Designing a minibinder against a strand surface of ApaG

How does a small protein cover exposed hydrophobic side chains while accommodating the polar groups among them? That was the problem at this site on ApaG, a Co2+/Mg2+ efflux protein from Bacteroidota. The structures and outcomes described here all came from prediction, and none was measured.

Target sequence: MQALTTHGIRIGVESDFRPGQSFPHRSQYLHVYTIHIKNYNEYPVQLISRHWDITEGDGSKKVVDGPGVVGEQPLIEPEGFHSYSSFCVLAFPLGRMSGYYTMIRLDTGEAFNVDIPAFNLVVPDLLN

Starting 88-residue minibinder: MKIKELSENNEELRKIIVELAKKHLEPYPPSDSGGKAIKVIKFEFEFDGEKYTAFVLKQYDPEKGYSTIEAAIIDEEGEQKELEFQIP

Computed backbone of the complex, before any changes:
Amino acid sequence: MQALTTHGIRIGVESDFRPGQSFPHRSQYLHVYTIHIKNYNEYPVQLISRHWDITEGDGSKKVVDGPGVVGEQPLIEPEGFHSYSSFCVLAFPLGRMSGYYTMIRLDTGEAFNVDIPAFNLVVPDLLN
Amino acid sequence: MKIKELSENNEELRKIIVELAKKHLEPYPPSDSGGKAIKVIKFEFEFDGEKYTAFVLKQYDPEKGYSTIEAAIIDEEGEQKELEFQIP
């Protein structure tokens, strides 16, 4: 699991390739990832939006921006925790994701970005 | 018709995805870790004469008592549209 802490918010990431839900003959490789968020601050925060940079194995890049995560903008209390899973379908058997969440601290309304640790998305059989 | 034109206002497409997901997913799958549970499926479907591939992830949060569904829908040209919604 990769992890980073930014502004007192820890983001942890783990991912798995799903061969049973992939279509290699159509160049569709499905990866599931799980995000773990811990708020170490003494104030509550709310996750407002996400930004992802996705790089495919050929070096091409895609950006994903959107509100919240999985249709939610979770409020995370002091010492609170939130986790969710999502997926990425790549066209190549190797890729990489990185990005950030935009959050607000609810006591002041101030916005800030929280880094998401970069992680590789790898089809294991093709690394042999 | 291209998926980007269909997905802008498409309650009908959402209903198709929900009904197909229900056929393959329980409303709240059992927890494997004592907390959230996830299940992923893929399927092909036709809509308005066009073929699509759907990848659907359902996750259930027992603390919230509902599930979320994310779907990626890919047409034959490789164009992708993502959908998110909740079901009880």
């Amino acid at each position: 699991m990769q992890a980073l802490t930014t502004h007192g918010i820890r983001i942890g990431v783990e991912s798995d390739f799903r061969p049973g839900q992939s279509f290699p003959h159509r160049s569709q490789y499905l990866h599931v990832y799980t995000i773990h968020i811990k708020n170490y601050n003494e104030y509550p925060v709310q996750l407002i939006s996400r930004h992802w940079d996705i790089t495919e194995g050929d070096g091409s890049k895609k950006v994903v921006d959107g509100p919240g995560v999985v249709g939610e903008q979770p409020l995370i209390e002091p010492e609170g925790f939130h986790s969710y899973s999502s997926f990425c379908v790549l066209a190549f058997p190797l890729g990489r994701m990185s990005g950030y969440y935009t959050m607000i601290r609810l006591d002041t309304g101030e916005a800030f970005n929280v880094d998401i640790p970069a992680f590789n998305l790898v089809v294991p059989d093709l690394l042999n | 018709m291209k998926i980007k034109e269909l997905s802008e206002n498409n309650e009908e497409l959402r209903k198709i995805i929900v009904e197909l997901a229900k056929k393959h997913l329980e409303p709240y799958p059992p927890s494997d870790s004592g907390g959230k549970a996830i299940k992923v499926i893929k399927f092909e479907f036709e809509f308005d004469g066009e073929k699509y591939t759907a990848f659907v992830l359902k996750q259930y949060d027992p603390e919230k008592g509902y599930s979320t569904i994310e779907a990626a829908i890919i047409d034959e040209e490789g164009e992708q549209k993502e959908l998110e919604f909740q079901i009880p």

The target's strands presented L30, V32, F87 and V89, with F23 and V70 in loops and charges at R26, R50 and E72. The binder met them with four strands and adjoining loops. In each round, a script made mutations in the best design so far, called the template.

Round 1 combined E44K, F55A and E70W and was predicted to be severely damaging. No reliable pose emerged. In the template, E44 had formed a salt bridge with target R26, F55 had rested against target F23, Q28, L30, F87 and V89, and E70 had hydrogen-bonded to target S86. The reversed charge, missing ring and added bulk were all plausible causes.

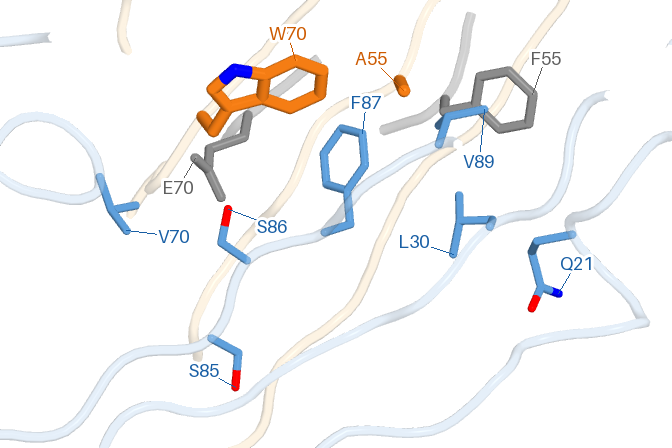
E70W and F55A are overlaid on the earlier pose near target L30, S86 and F87, with old side chains gray, new ones orange and target residues blue. Only one of the repeated predictions is pictured each time, with dashes for its possible hydrogen bonds; the text counts only contacts that most of the models share.

In round 2, V40M and Q59R were expected to reduce affinity. The binder's loop residue V40 had touched target Q21 and L30, while Q59 on strand 2 had hydrogen-bonded to the backbone of target S85. Longer side chains may have fitted poorly, but the complex was too uncertain to tell.

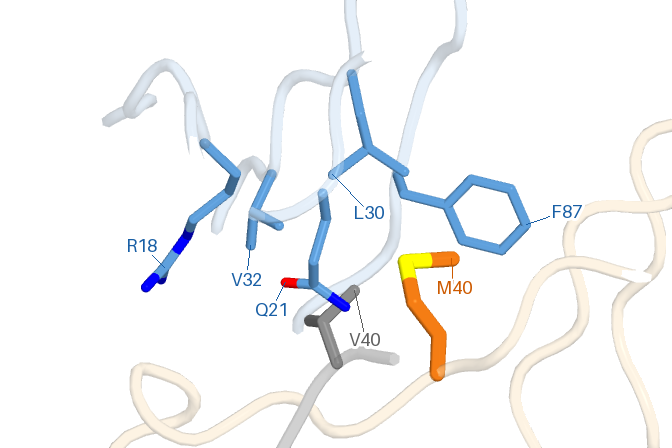
V40M is shown near target Q21, L30 and F87.

F55N and A71I, in round 3, were predicted to be damaging. This variant could not be placed reliably either. Since binder A71 had only grazed target F87, the likelier cause was putting a small polar amide where F55 had covered a hydrophobic patch.

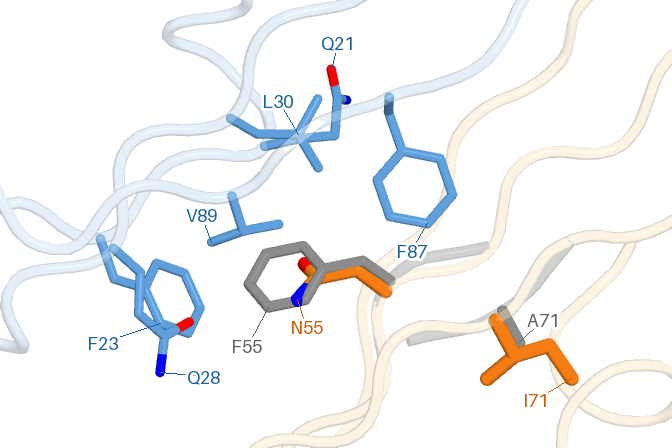
F55N and A71I appear with target F23, L30, F87 and V89.

Round 4 paired F55L with Q80Y, and affinity was expected to fall. Leucine kept only target L30 among the ring's partners, suggesting that hydrophobicity could not replace aromatic breadth. On strand 4, Y80 was as marginal as the glutamine had been. The salt bridges to target R26 and R50 also disappeared.

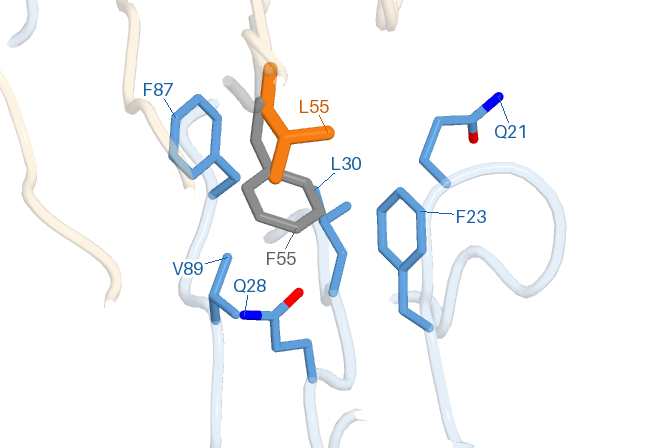
F55L is drawn among target F23, Q28, L30 and F87.

Round 5 introduced R14K, V in place of lysine through K42V, and E84F, a set predicted to be advantageous that became the template. On strand 1, V42 gave up lysine's hydrogen bonds to the target backbone but stayed against target Q21 and F23. On strand 4, F84 lost the salt bridge to target R50 and a backbone hydrogen bond, and lay against target V70 and G71. Nonpolar coverage may have outweighed these polar bonds, for which water competes. The binder's helical position 14 had no lasting contact either way, and no mutation was tested alone.

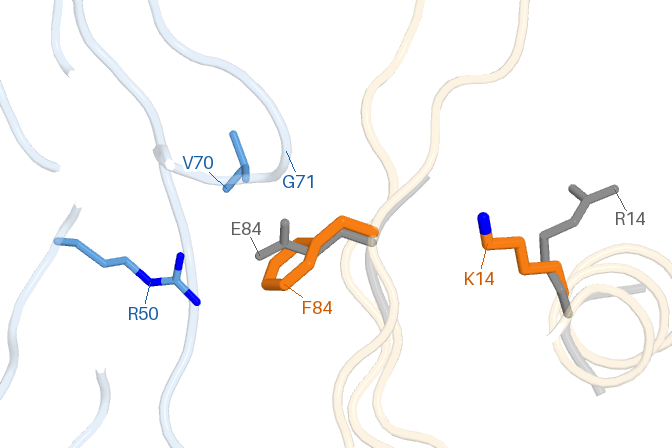
E84F and R14K are shown, along with target R50, V70 and G71.

For round 6, F55V, L57I and Q80Y were expected to reduce affinity sharply. V55 retained only target L30 and F87, while its strand neighbor I57 exchanged target V32 and S86 for S85. Y80 lost a hydrogen bond that glutamine made to the backbone of target V89 in this template. Thinner coverage of the hydrophobic patch probably contributed.

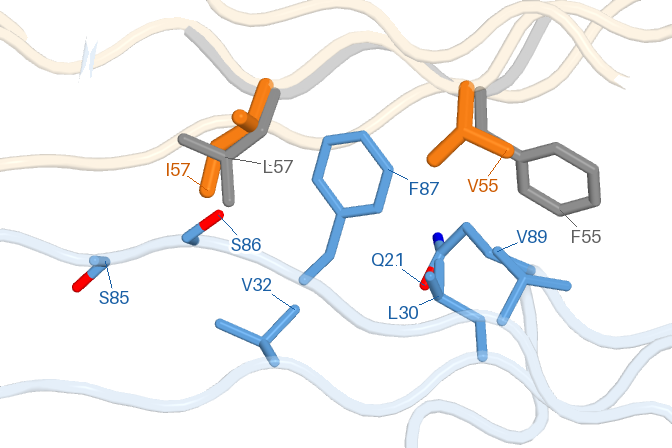
F55V and L57I appear beside target L30, V32, S85 and F87.

E44D and Q59H followed in round 7 and were expected to enhance affinity, so both were carried forward. The shorter D44 preserved the salt bridge with target R26. H59 left target S85 for V70, where its ring could offer a flat packing surface. The binder's loop contacts also shifted, with I38 gaining target V32 and V40 gaining target F87, so the benefit may have been partly indirect.

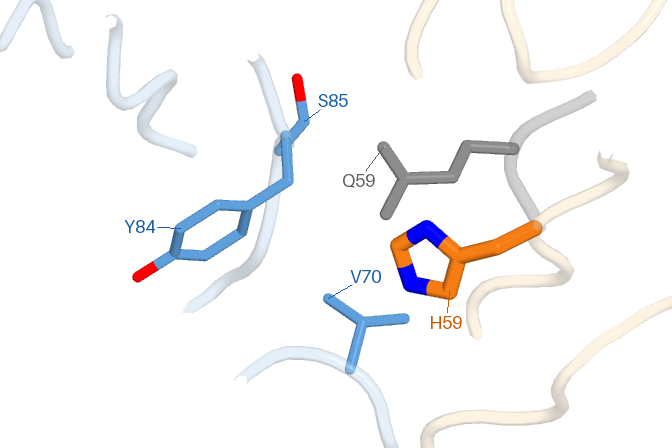
Q59H is shown with target V70, Y84 and S85.

Round 8, with I38L and E70F, was predicted to be highly damaging. In the loop, L38 kept isoleucine's contacts and added target S86. On strand 3, F70 still touched target F87 but could not hydrogen-bond to S86. Leaving that hydroxyl without its partner may have been costly, although binder K64 also lost its salt bridge to target E72.

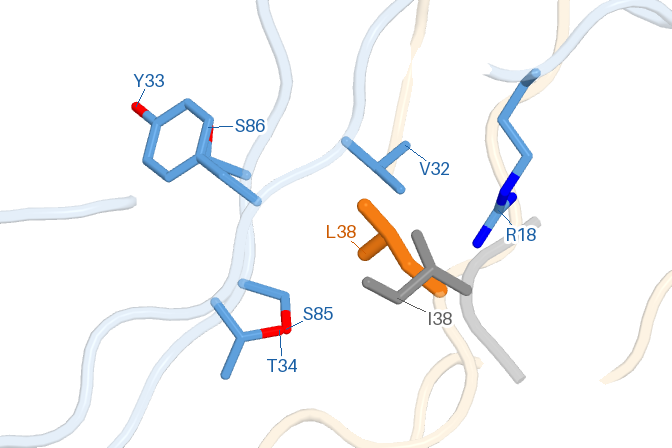
I38L is drawn near target R18, V32, S85 and S86.

The round 9 mutations, D61T and E70R, were expected to reduce affinity. On strand 2, T61 replaced a repulsion from target E72 with a hydrogen bond. R70 still bonded to target S86 and also reached the backbone of F87. Apart from binder T68 losing target V70, the contacts looked favorable and did not explain the result.

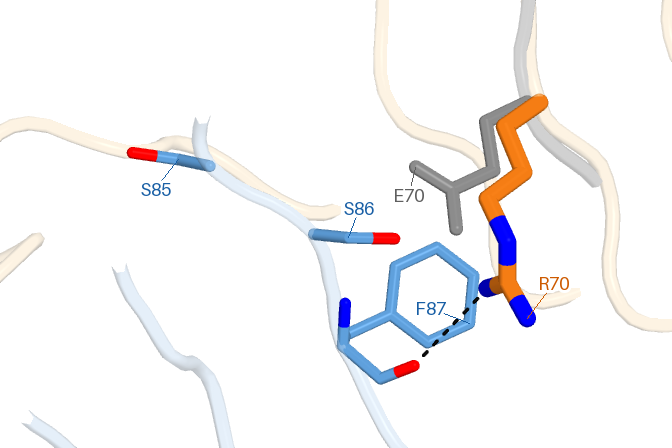
E70R appears alongside target S85, S86 and F87.

In round 10, A71V and Q80E were predicted to be tolerated, with essentially no change, and the template stayed. Binder V71 only brushed target F87, as alanine had. E80 traded the backbone hydrogen bond at target V89 for a salt bridge with target K62, possibly an even exchange.

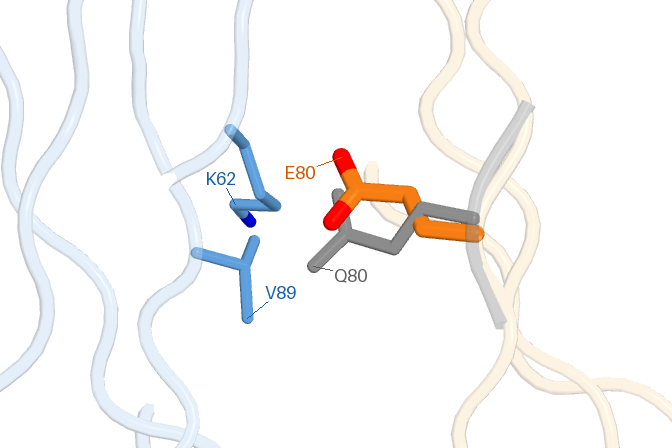
Q80E is shown with target K62 and V89.

Round 11 brought V40W and A71Y, with a large expected reduction in affinity. No dependable binding arrangement was found. Binder V40 had fitted against target L30 and F87, and A71 had sat at the fringe of F87, so two large rings may have crowded that area.

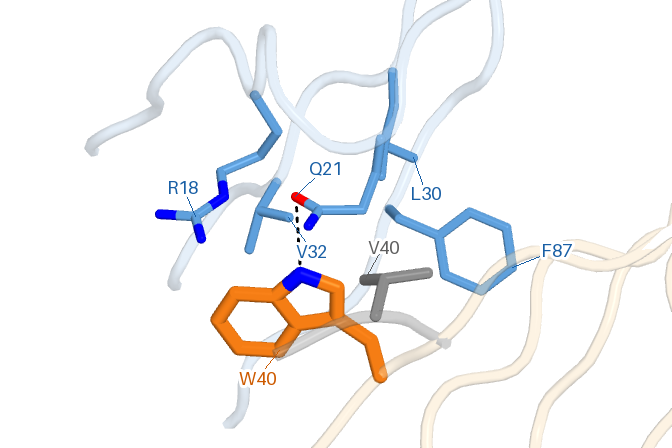
V40W is drawn beside target Q21, L30 and F87.

I38L returned with Q80L in round 12, and the pair was predicted to be strongly damaging. L38 held its backbone hydrogen bond to target R18 and its contact with S85, but lost V32. L80 could not replace glutamine's hydrogen bond to target V89 and made no stable contact. Both I38L variants had fared badly, though neither isolated that mutation.

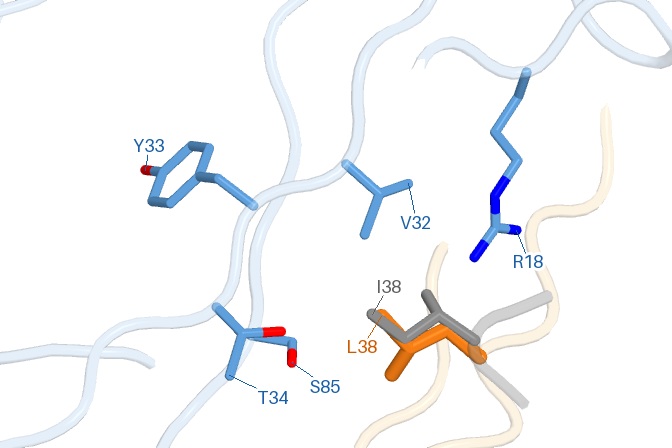
I38L appears with target R18, V32 and S85.

Round 13 tried G35L, H59F and E70L, which were expected to reduce affinity greatly. Where the loop glycine had hardly reached the target, L35 spread across target E14, S15, V32, Y33 and T34. F59 kept target V70 and added S85. However, L70 lost the hydrogen bond to target S86, and binder K64 lost its salt bridge, echoing round 8. Extra packing apparently did not compensate, and replacing glycine may also have strained the loop.

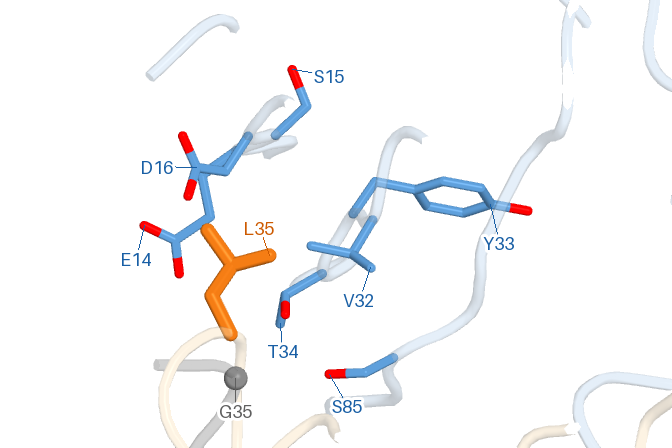
G35L is shown among target E14, S15, V32, Y33 and T34.

D44A and L57F, in round 14, were predicted to be damaging. Alanine removed the salt bridge to target R26 and offered nothing in return. The larger F57 kept target F87 but moved from S86 to S85. Either the lost charge or the altered packing could have been responsible.

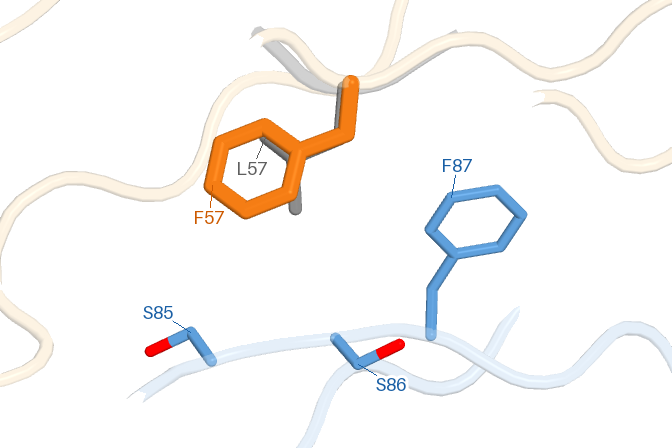
L57F is drawn against target S85, S86 and F87.

With V42E and Q80L in round 15, affinity was expected to drop steeply. The pose was unreliable, leaving only inference. Glutamate put a charge where valine had lain against target Q21 and F23, and leucine again removed the amide that bonded to target V89.

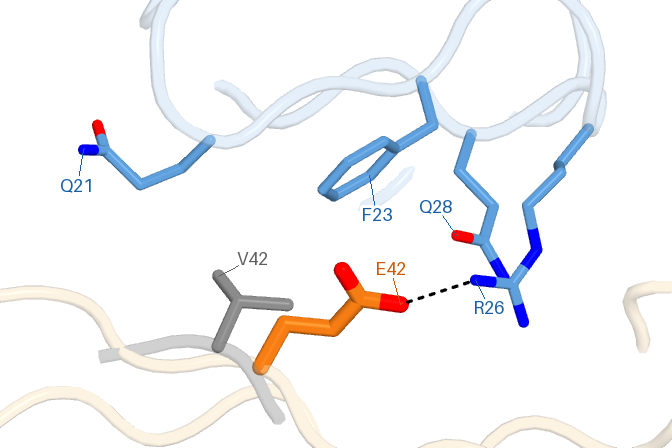
V42E appears near target Q21, F23 and R26.

Round 16 combined D61N and E77K, which were predicted to be advantageous and were kept. Binder D61 had sat close to the like charge of target E72, whereas neutral N61 touched it and formed a hydrogen bond. That relief may have outweighed the loss of binder K64's salt bridge to the same glutamate. T61 had made similar contacts in round 9, so E70R may have masked a benefit there. The binder's loop position 77 had no persistent contact before or after, although its charge reversal could have acted at a distance.

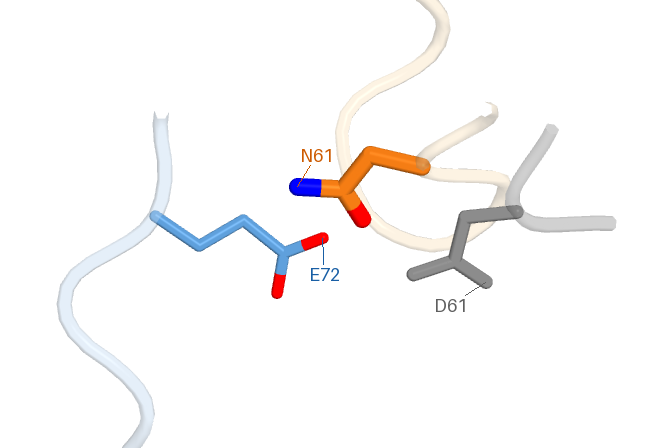
D61N is shown with target E72.

The best design came from round 16 and carried R14K, K42V, E44D, Q59H, D61N, E77K and E84F. Together these were expected to enhance affinity greatly over the start, and the interface was modelled with confidence.

Final sequence: MKIKELSENNEELKKIIVELAKKHLEPYPPSDSGGKAIKVIVFDFEFDGEKYTAFVLKHYNPEKGYSTIEAAIIDEKGEQKELFFQIP

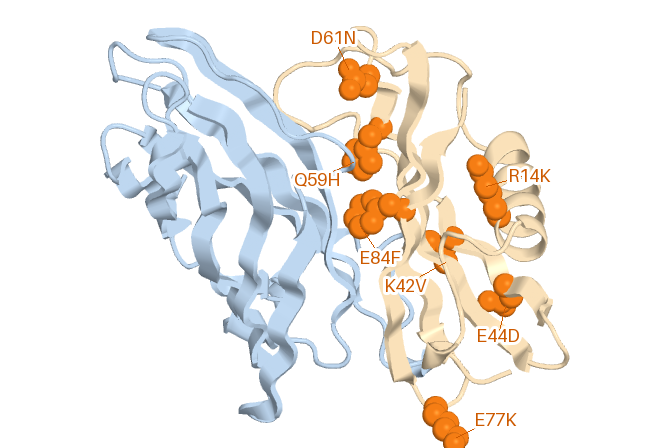
The whole final complex shows the target in pale blue and the binder in pale orange, with side chains that differ from the start as orange spheres.

Overall, the predictions favored a broad aromatic ring at binder position 55, covering target F23, L30, F87 and V89. Around it, the binder used aliphatic I38, V40, V42, L57, A72 and I74, while its H59 and F84 rings met target V70. The favored polar groups were an acid at 44 for target R26, glutamate at 70 for target S86, a neutral hydrogen-bond donor at 61 for target E72, and glutamine or glutamate at 80 for the target's V89 backbone or K62, respectively.

Because the mutations came in groups, the warnings were less certain for any single position. The predictions disfavored designs that shrank binder F55, enlarged V40, replaced I38 or L57, put an acid at 42, removed the acid at 44, or placed hydrophobic side chains at 70 or 80.